# Swapping residues in a nanobody against a lysozyme inhibitor domain protein

The target was a C-type lysozyme inhibitor domain-containing protein from Weeksellaceae.

Target sequence: MKNCFLVLTLAATLFTACSKPENNNTENAESSLEQEAQILKCENGSTLTAIYFADGDMVAVKIKKDQEKEEKLSARGTNQNGDPFFGNSTYTWELLEDGKAGRLTHKDGSDCIYR

Starting nanobody, numbered sequentially along its chain: EVQLVESGGGLVQAGGSLRLFCAASGFTISLYNMAWLRQAPGKRREWVADIFFGGSTNYADSVKDRFTISRDNAKNTVSLQMNSLKPEDTAIYFCARARFTSDASRRDPDKYVVYWGQGTQVTVSS

Co-folded model of the target and the binder:
């Protein structure tokens, strides 16, 4: 008969005879390292999606501005309020208002506050 | 307004346990480094433990393996489980939001801490 190897793809009722405990409280350890996506808006109509995640001992953020390519920004330090700021070669993302907003600055100097 | 409110302090016998809680409001704790510090009678405030955004935890040598810092992002709280308590652990314990940098000086609370809680007293009797 189909072995317990296929248990990974089947409903729990089919494998009650395998002595494998069914536990609906299984937490996904990998998902605990990424936060829920935040969707923020600039006054000019631009939209930013931000997902914070653990990158070793530091925090990083994946951003997607409008329909642009998603980019990873690494932590670069904190401002005077202790808020993190992140960057890569294209963007800097600085948290504002105790994390309720942020300023995205492009390498060309243009920026917007997303809320 | 950023606020940190500690609770769970009290009197406990040596060898006992306590769990401290810190309720945060005005910001999302999951985006910041959070810390516990303490001030024993006649002593300076000292760092006890911190938890970084990514979940990394660090402990002072004096509490390592006895204390566990954790957070609950859904409740916006940070906790400190304190086991095997000693009289030397008697102090006011403060929750804090810490600076986000790996090179911040933990040993200088004035440069490390951004926001302090009011503190909760822990007293460990012999």
């Amino acid at each position: 008969m189909k072995n317990c190897f296929l248990v990974l793809t089947l409903a729990a009722t089919l494998f009650t005879a395998c002595s494998k405990p069914e536990n609906n409280n299984t937490e996904n350890a990998e998902s605990s390292l990424e936060q829920e996506a935040q969707i923020l808006k600039c006054e000019n109509g631009s939209t930013l999606t931000a997902i914070y995640f653990a990158d070793g001992d530091m925090v990083a953020v994946k951003i997607k501005k409008d329909q642009e390519k998603e980019e990873k920004l690494s932590a670069r330090g904190t401002n005077q309020n202790g808020d993190p700021f992140f960057g890569n070669s294209t963007y800097t993302w600085e948290l504002l208002e105790d994390g309720k907003a942020g300023r995205l600055t492009h390498k060309d100097g243009s920026d917007c506050i997303y809320r | 307004e950023v606020q940190l409110v500690e609770s769970g302090g009290g009197l406990v016998q040596a060898g006992g346990s306590l769990r401290l809680f810190c309720a945060a409001s005005g910001f999302t704790i999951s985006l910041y480094n959070m810390a516990w510090l303490r001030q024993a009678p006649g002593k300076r405030r000292e760092w006890v433990a911190d938890i970084f955004f990514g979940g990394s935890t660090n402990y002072a040598d004096s509490v390592k393996d006895r204390f566990t810092i954790s957070r609950d992002n859904a409740k916006n709280t940070v906790s400190l489980q304190m086991n095997s308590l000693k009289p030397e652990d008697t102090a006011i314990y403060f929750c804090a939001r810490a600076r986000f940098t790996s090179d911040a000086s933990r040993r200088d609370p004035d440069k490390y801490v951004v926001y302090w809680g009011q503190g909760t007293q822990v007293t460990v009797s012999s």

All structures, and all effects on the binding interface, were computed rather than measured.

## Mutant 1: p.Phe53Thr

For p.Phe53Thr, in the nanobody's CDR2, the predicted call was no difference. The starting design had no reliably modelled position on the target, whereas the mutant placed Thr53 against target Val59. That contact brought no overall advantage, and the starting design remained the template for further swaps.

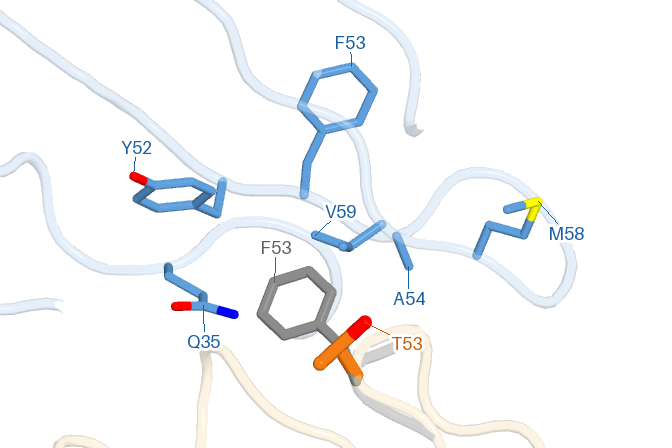
The p.Phe53Thr swap, with the old side chain in gray, the new one in orange, and target residues including Phe53, Met58 and Val59 in blue. Each close-up shows one of several predicted models, with close polar atoms joined by dashes; the description keeps to bonds found in a majority of the models.

## Mutant 2: p.Ser102Ile

In the prediction, p.Ser102Ile seemed to leave affinity intact. A small hydroxyl side chain in CDR3 became a branched hydrocarbon, but neither version was docked convincingly enough to assign it a partner. The swap was not kept.

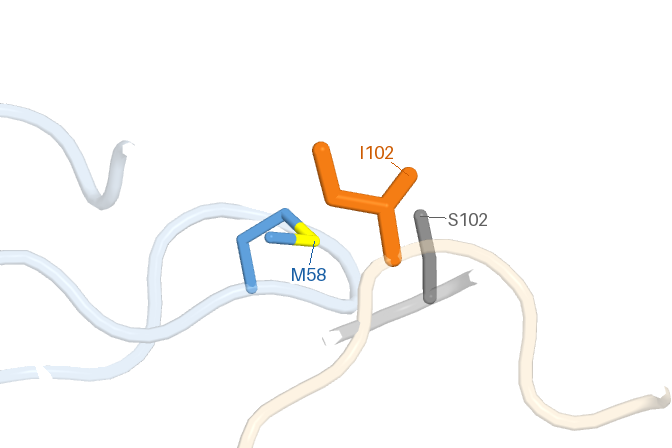
The p.Ser102Ile swap with target Met58.

## Mutant 3: p.Tyr32Lys and p.Gly54Phe

With p.Tyr32Lys and p.Gly54Phe, predicted affinity diminished versus the template. CDR1 traded an aromatic ring for a positive charge, while CDR2 gained a bulky ring in place of a flexible glycine. The binding geometry remained uncertain, and neither swap could be blamed alone.

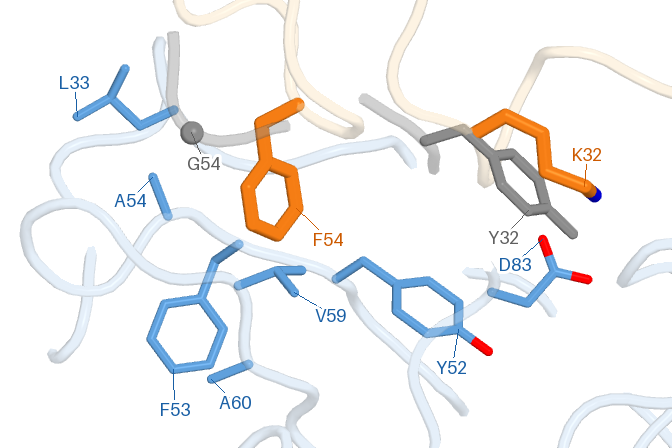
The p.Tyr32Lys and p.Gly54Phe swaps with target residues including Tyr52, Val59 and Asp83.

## Mutant 4: p.Arg99Gly

Applied to the template, p.Arg99Gly was predicted to disfavor binding. It removed a long, positively charged side chain from CDR3 and may have loosened the loop, although there were no dependable contacts to support that reading.

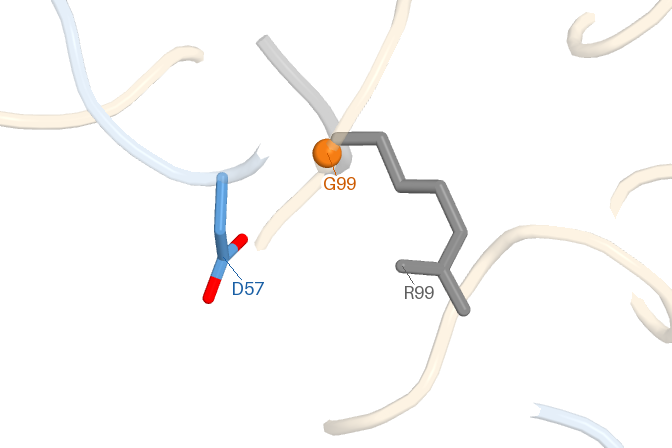
The p.Arg99Gly swap with target Asp57, the old binder laid onto the new pose.

## Mutant 5: p.Phe100Pro and p.Val114Gln

The pair p.Phe100Pro and p.Val114Gln was unfavorable for predicted binding. Within CDR3, an aromatic residue gave way to backbone-restricting proline, and a small hydrophobic residue to a polar amide. The complex was too uncertain to show which change mattered.

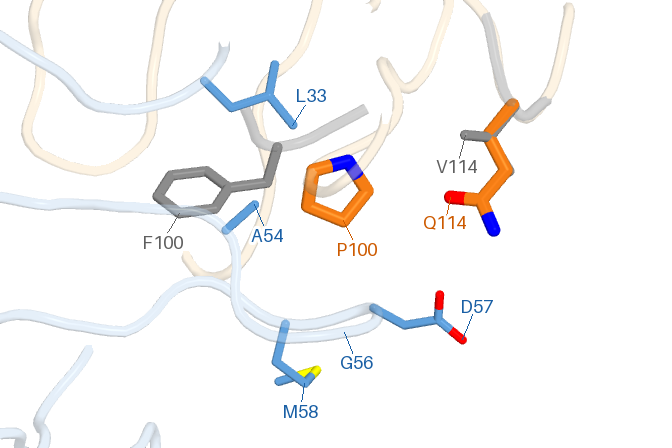
The p.Phe100Pro and p.Val114Gln swaps with target residues including Asp57 and Met58, the old binder overlaid on the new pose.

## Mutant 6: p.Gly26Ala

For p.Gly26Ala, the computed call was worse. Glycine can adopt backbone angles that other residues tolerate poorly, so even a methyl group might have strained this part of CDR1. No trustworthy interface was available to test the idea.

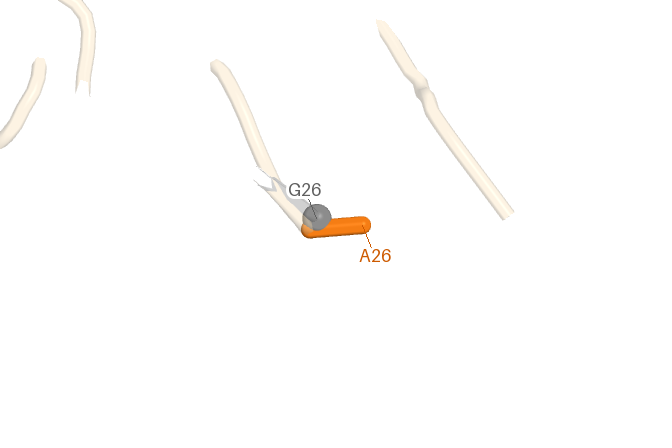
The p.Gly26Ala swap, with the old binder overlaid on the new pose and no target residue near enough to draw.

## Mutant 7: p.Tyr32Leu and p.Phe100Gly

Together, p.Tyr32Leu and p.Phe100Gly seemed to diminish predicted affinity. CDR1 and CDR3 each lost an aromatic ring, and with it a broad surface for packing. The nanobody's placement stayed unresolved, so the loss could not be traced to either position.

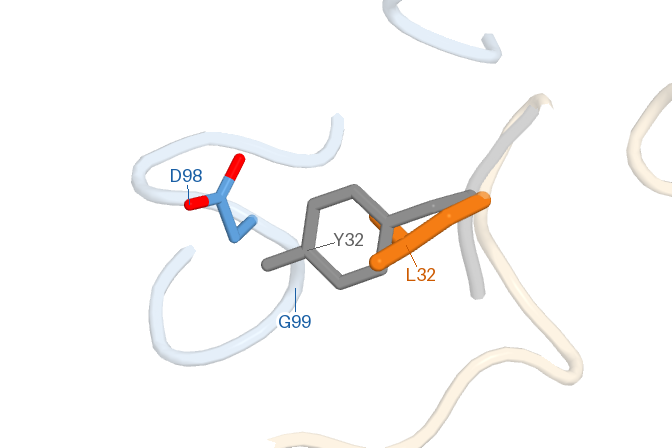
The p.Tyr32Leu swap with target Asp98 and Gly99, the old binder superposed on the new pose.

## Mutant 8: p.Ser30His

With p.Ser30His, modelled affinity fell below that of the template. An imidazole ring replaced a small hydroxyl in CDR1, changing both size and hydrogen-bonding geometry, but no reliable contacts explained the decline.

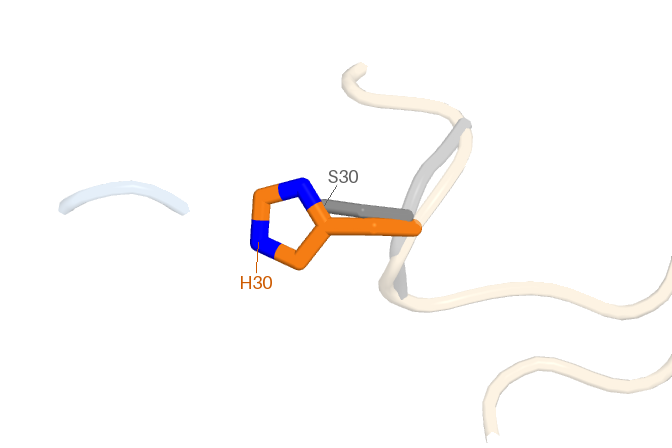
The p.Ser30His swap, with the old binder overlaid on the new pose and no target residue within drawing range.

## Mutant 9: p.Phe27Arg and p.Leu31Asn

Applied to the template, p.Phe27Arg and p.Leu31Asn disfavored binding in the model. Two hydrophobic CDR1 residues were replaced, one by a charged side chain and one by an amide, possibly costing packing within the loop or against the target. No credible docking emerged, and the starting design was still the template.

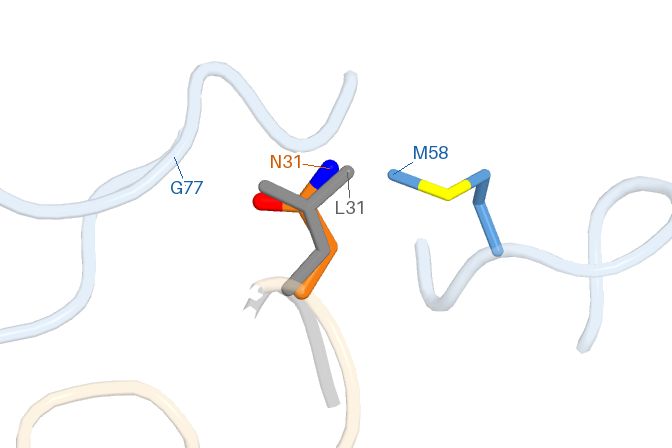
The p.Leu31Asn swap with target Met58 and Gly77, the old binder laid onto the new pose.

## Mutant 10: p.Thr28Ser and p.Phe100Met

The pair p.Thr28Ser and p.Phe100Met was favorable for predicted binding. Unlike the template, this mutant took up a defined position on the target. Met100 in CDR3 rested against target Pro84 and hydrogen-bonded through its backbone to target Thr78, while Ser28 in CDR1 had no consistent partner.

Flexible methionine might have helped CDR3 settle, or serine might have acted indirectly through the shape of CDR1. The two effects could not be separated, and both swaps were carried into the new template.

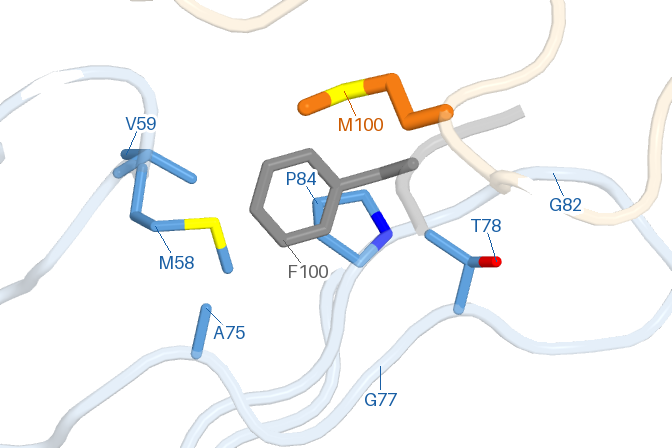
The p.Phe100Met swap with target residues including Met58, Thr78 and Pro84.

## Mutant 11: p.Phe53Ser

For p.Phe53Ser, the predicted call was better. The old CDR2 ring had lain across target Phe53, Ala54, Met58 and Val59. Serine kept only the packing against target Val59, but added a hydrogen bond to that residue's backbone.

A small polar group apparently suited this target strand more than a broad hydrophobic ring did. Threonine had shown neither that bond nor a gain in mutant 1, on a different template, so a hydroxyl alone was probably not enough. Ser53 joined the template.

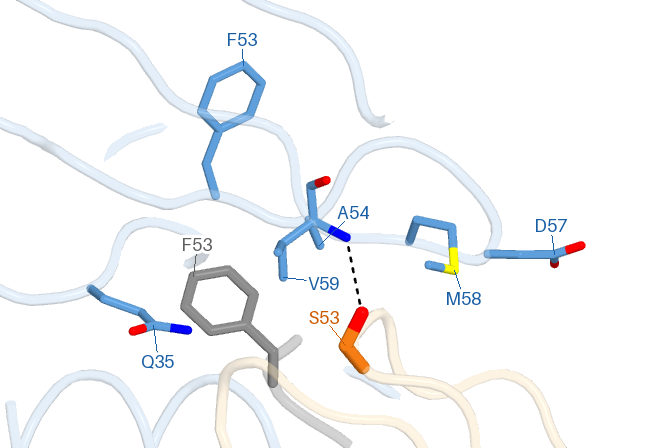
The p.Phe53Ser swap with target residues including Phe53, Ala54, Met58 and Val59.

## Mutant 12: p.Arg99Asp and p.Tyr115Arg

The CDR3 swaps p.Arg99Asp and p.Tyr115Arg seemed to leave computed affinity intact. Arg99 had only grazed target Thr78, Asn79, Gln80 and Gly82, whereas Asp99 hydrogen-bonded to target Thr78. Arg115 replaced the tyrosine's hydrogen bond to target Asp98 with a salt bridge.

Elsewhere, binder Val114 gained packing against target Asn81, but binder Tyr32 and Met100 lost theirs against target Asp98 and Met58, respectively. The gains and losses plausibly cancelled, and the template was unchanged.

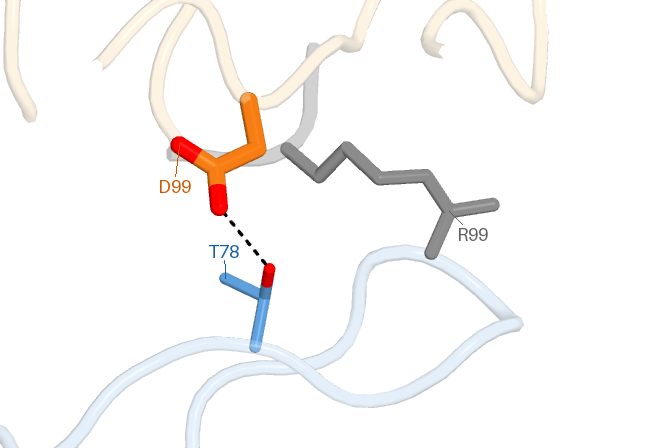
The p.Arg99Asp swap with target Thr78, the old binder superposed on the new pose.

## Mutant 13: p.Leu31Phe

With p.Leu31Phe, predicted affinity diminished sharply versus the template. Leu31 in CDR1 had nestled against target Tyr52 and Leu95, and with phenylalanine the nanobody could no longer be placed reliably. Since both side chains are hydrophobic, the likely problem was the fit of a larger, flat ring against this patch.

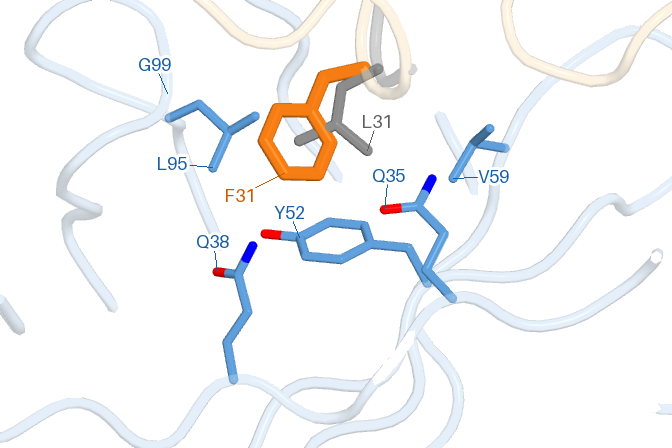
The p.Leu31Phe swap with target residues including Tyr52, Val59 and Leu95.

## Mutant 14: p.Val114Leu

Applied to the template, p.Val114Leu was computed to disfavor binding. Val114 in CDR3 had merely brushed target Asn81 and Gly82. The longer leucine packed against target Asn81, and binder Met100 gained packing against target Thr78. These added contacts did not explain the decline, although pressing hydrocarbon against a polar amide may have offered little.

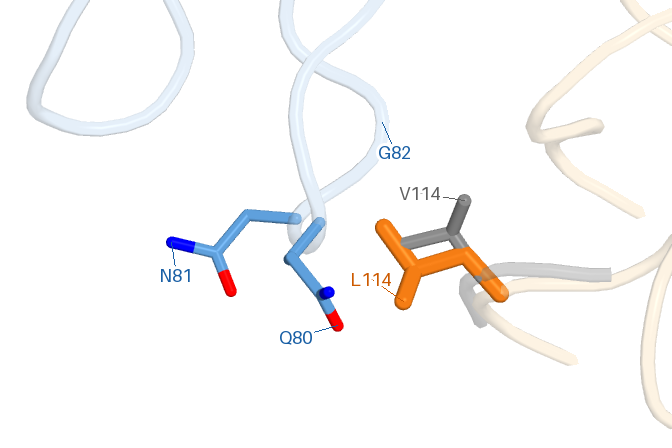
The p.Val114Leu swap with target Gln80, Asn81 and Gly82.

## Mutant 15: p.Ser53Leu

The p.Ser53Leu swap was unfavorable for modelled binding. Leucine still touched target Val59 but had no hydroxyl to bond with its backbone, and neighboring binder Gly54 lost its backbone-to-backbone hydrogen bond with target Asp57. Binder Met100 also shifted its packing from target Met58 to Thr78 and Pro84.

As with phenylalanine, a bulky hydrophobic residue here probably hindered close polar pairing between CDR2 and the target. The template kept Ser53.

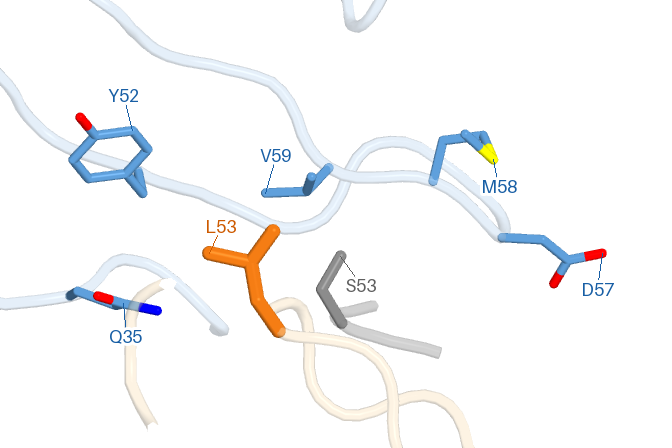
The p.Ser53Leu swap with target residues including Asp57, Met58 and Val59.

## Mutant 16: p.Leu31Gln

For p.Leu31Gln, the predicted call was far worse. A polar amide replaced the hydrocarbon that had met target Tyr52 and Leu95, and the complex lost its defined arrangement. Taken with mutant 13, this suggested that the patch needed both the nonpolar character and the shape of leucine.

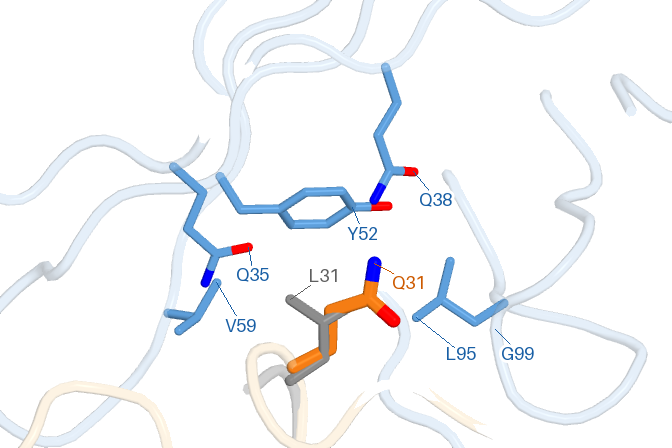
The p.Leu31Gln swap with target residues including Gln35, Tyr52 and Leu95.

## Mutant 17: p.Met100Phe

The reversion p.Met100Phe seemed to enhance predicted affinity. In the template, Met100 had packed against target Met58 alone, while the restored ring also reached target Gly77 and Thr78. A flat ring can lie close to the backbone exposed at a glycine, which may explain the gain.

With Ser28 and Ser53 present, phenylalanine was thus preferred, a caution against crediting methionine for mutant 10. Phe100 was carried into the template.

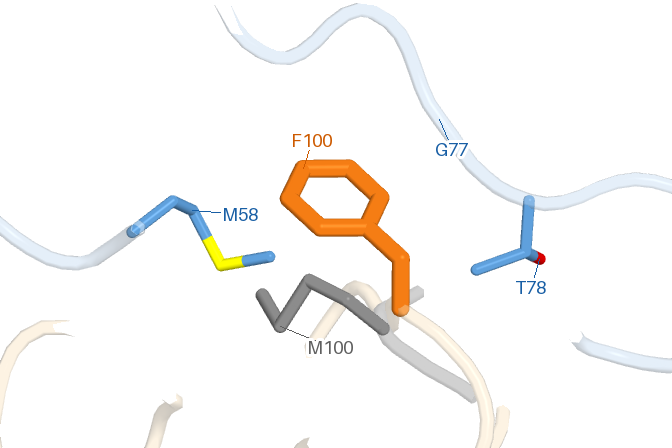
The p.Met100Phe swap with target Met58, Gly77 and Thr78.

## Mutant 18: p.Gly26Tyr and p.Ser30Arg

With p.Gly26Tyr and p.Ser30Arg in CDR1, expected affinity fell far below that of the template. Tyr26 preserved the backbone hydrogen bond to target Lys100. Arg30 still hydrogen-bonded to target Gln35 and now packed against it, but lacked the additional bond made by the backbone of Ser30.

Farther away, the backbone of binder Phe100 gained a hydrogen bond to target Thr78, while binder Asn33 lost its packing against target Met58 and binder Tyr115 its bond to target Asp98. The added bulk may have shifted the whole nanobody, though neither swap was tested alone.

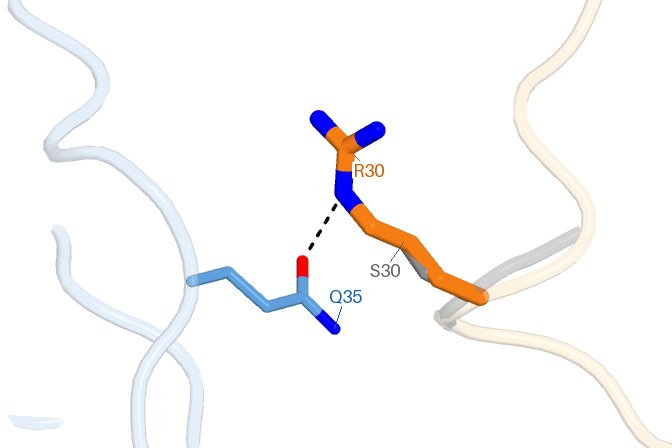
The p.Ser30Arg swap with target Gln35.

## The resulting design

The best design overall was mutant 17: EVQLVESGGGLVQAGGSLRLFCAASGFSISLYNMAWLRQAPGKRREWVADIFSGGSTNYADSVKDRFTISRDNAKNTVSLQMNSLKPEDTAIYFCARARFTSDASRRDPDKYVVYWGQGTQVTVSS

It differed from the start only by p.Thr28Ser and p.Phe53Ser, yet its predicted binding was far better. Its interface was modelled with moderate confidence.

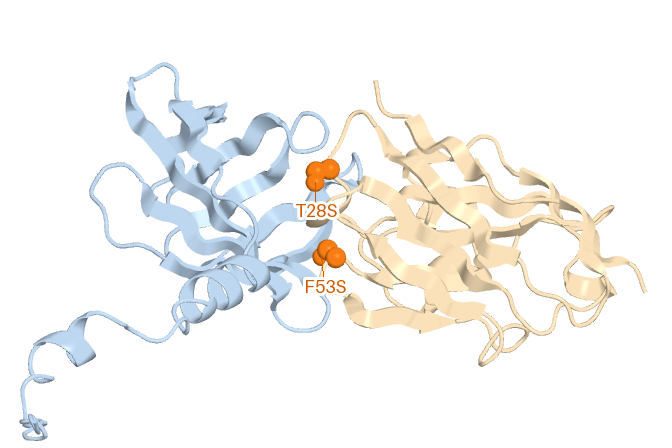
The whole final complex, with the target in pale blue, the binder in pale orange, and side chains that differ from the start as orange spheres.

## What the target wanted from a binder

In CDR1, the predictions favored Leu31 against target Tyr52 and Leu95, with small residues nearby: Gly26 bonding to target Lys100 and Ser30 to target Gln35. Binder Tyr32 combined packing against target Pro84 and Asp98 with hydrogen bonds to target Asp83 and the backbone of Asp98 and Gly99. Ser28 was retained, but its own contribution was never isolated.

In CDR2, they favored a small hydroxyl side chain at position 53, bonded to the backbone of target Val59, while binder Phe52, Gly54 and Ser56 engaged target Asp57. In CDR3, they favored aromatic Phe100 across target Met58, Gly77 and Thr78. Binder Arg97, which was never varied, formed salt bridges with target Asp83 and Asp98, and binder Tyr115 hydrogen-bonded to the latter.

The predictions argued against an aromatic or polar replacement for binder Leu31, bulky hydrophobic residues at position 53, larger residues at 26, 30 and 114, and glycine at 99. Overall, they favored closely fitted side chains and hydrogen bonds to the target's backbone over simply adding contact.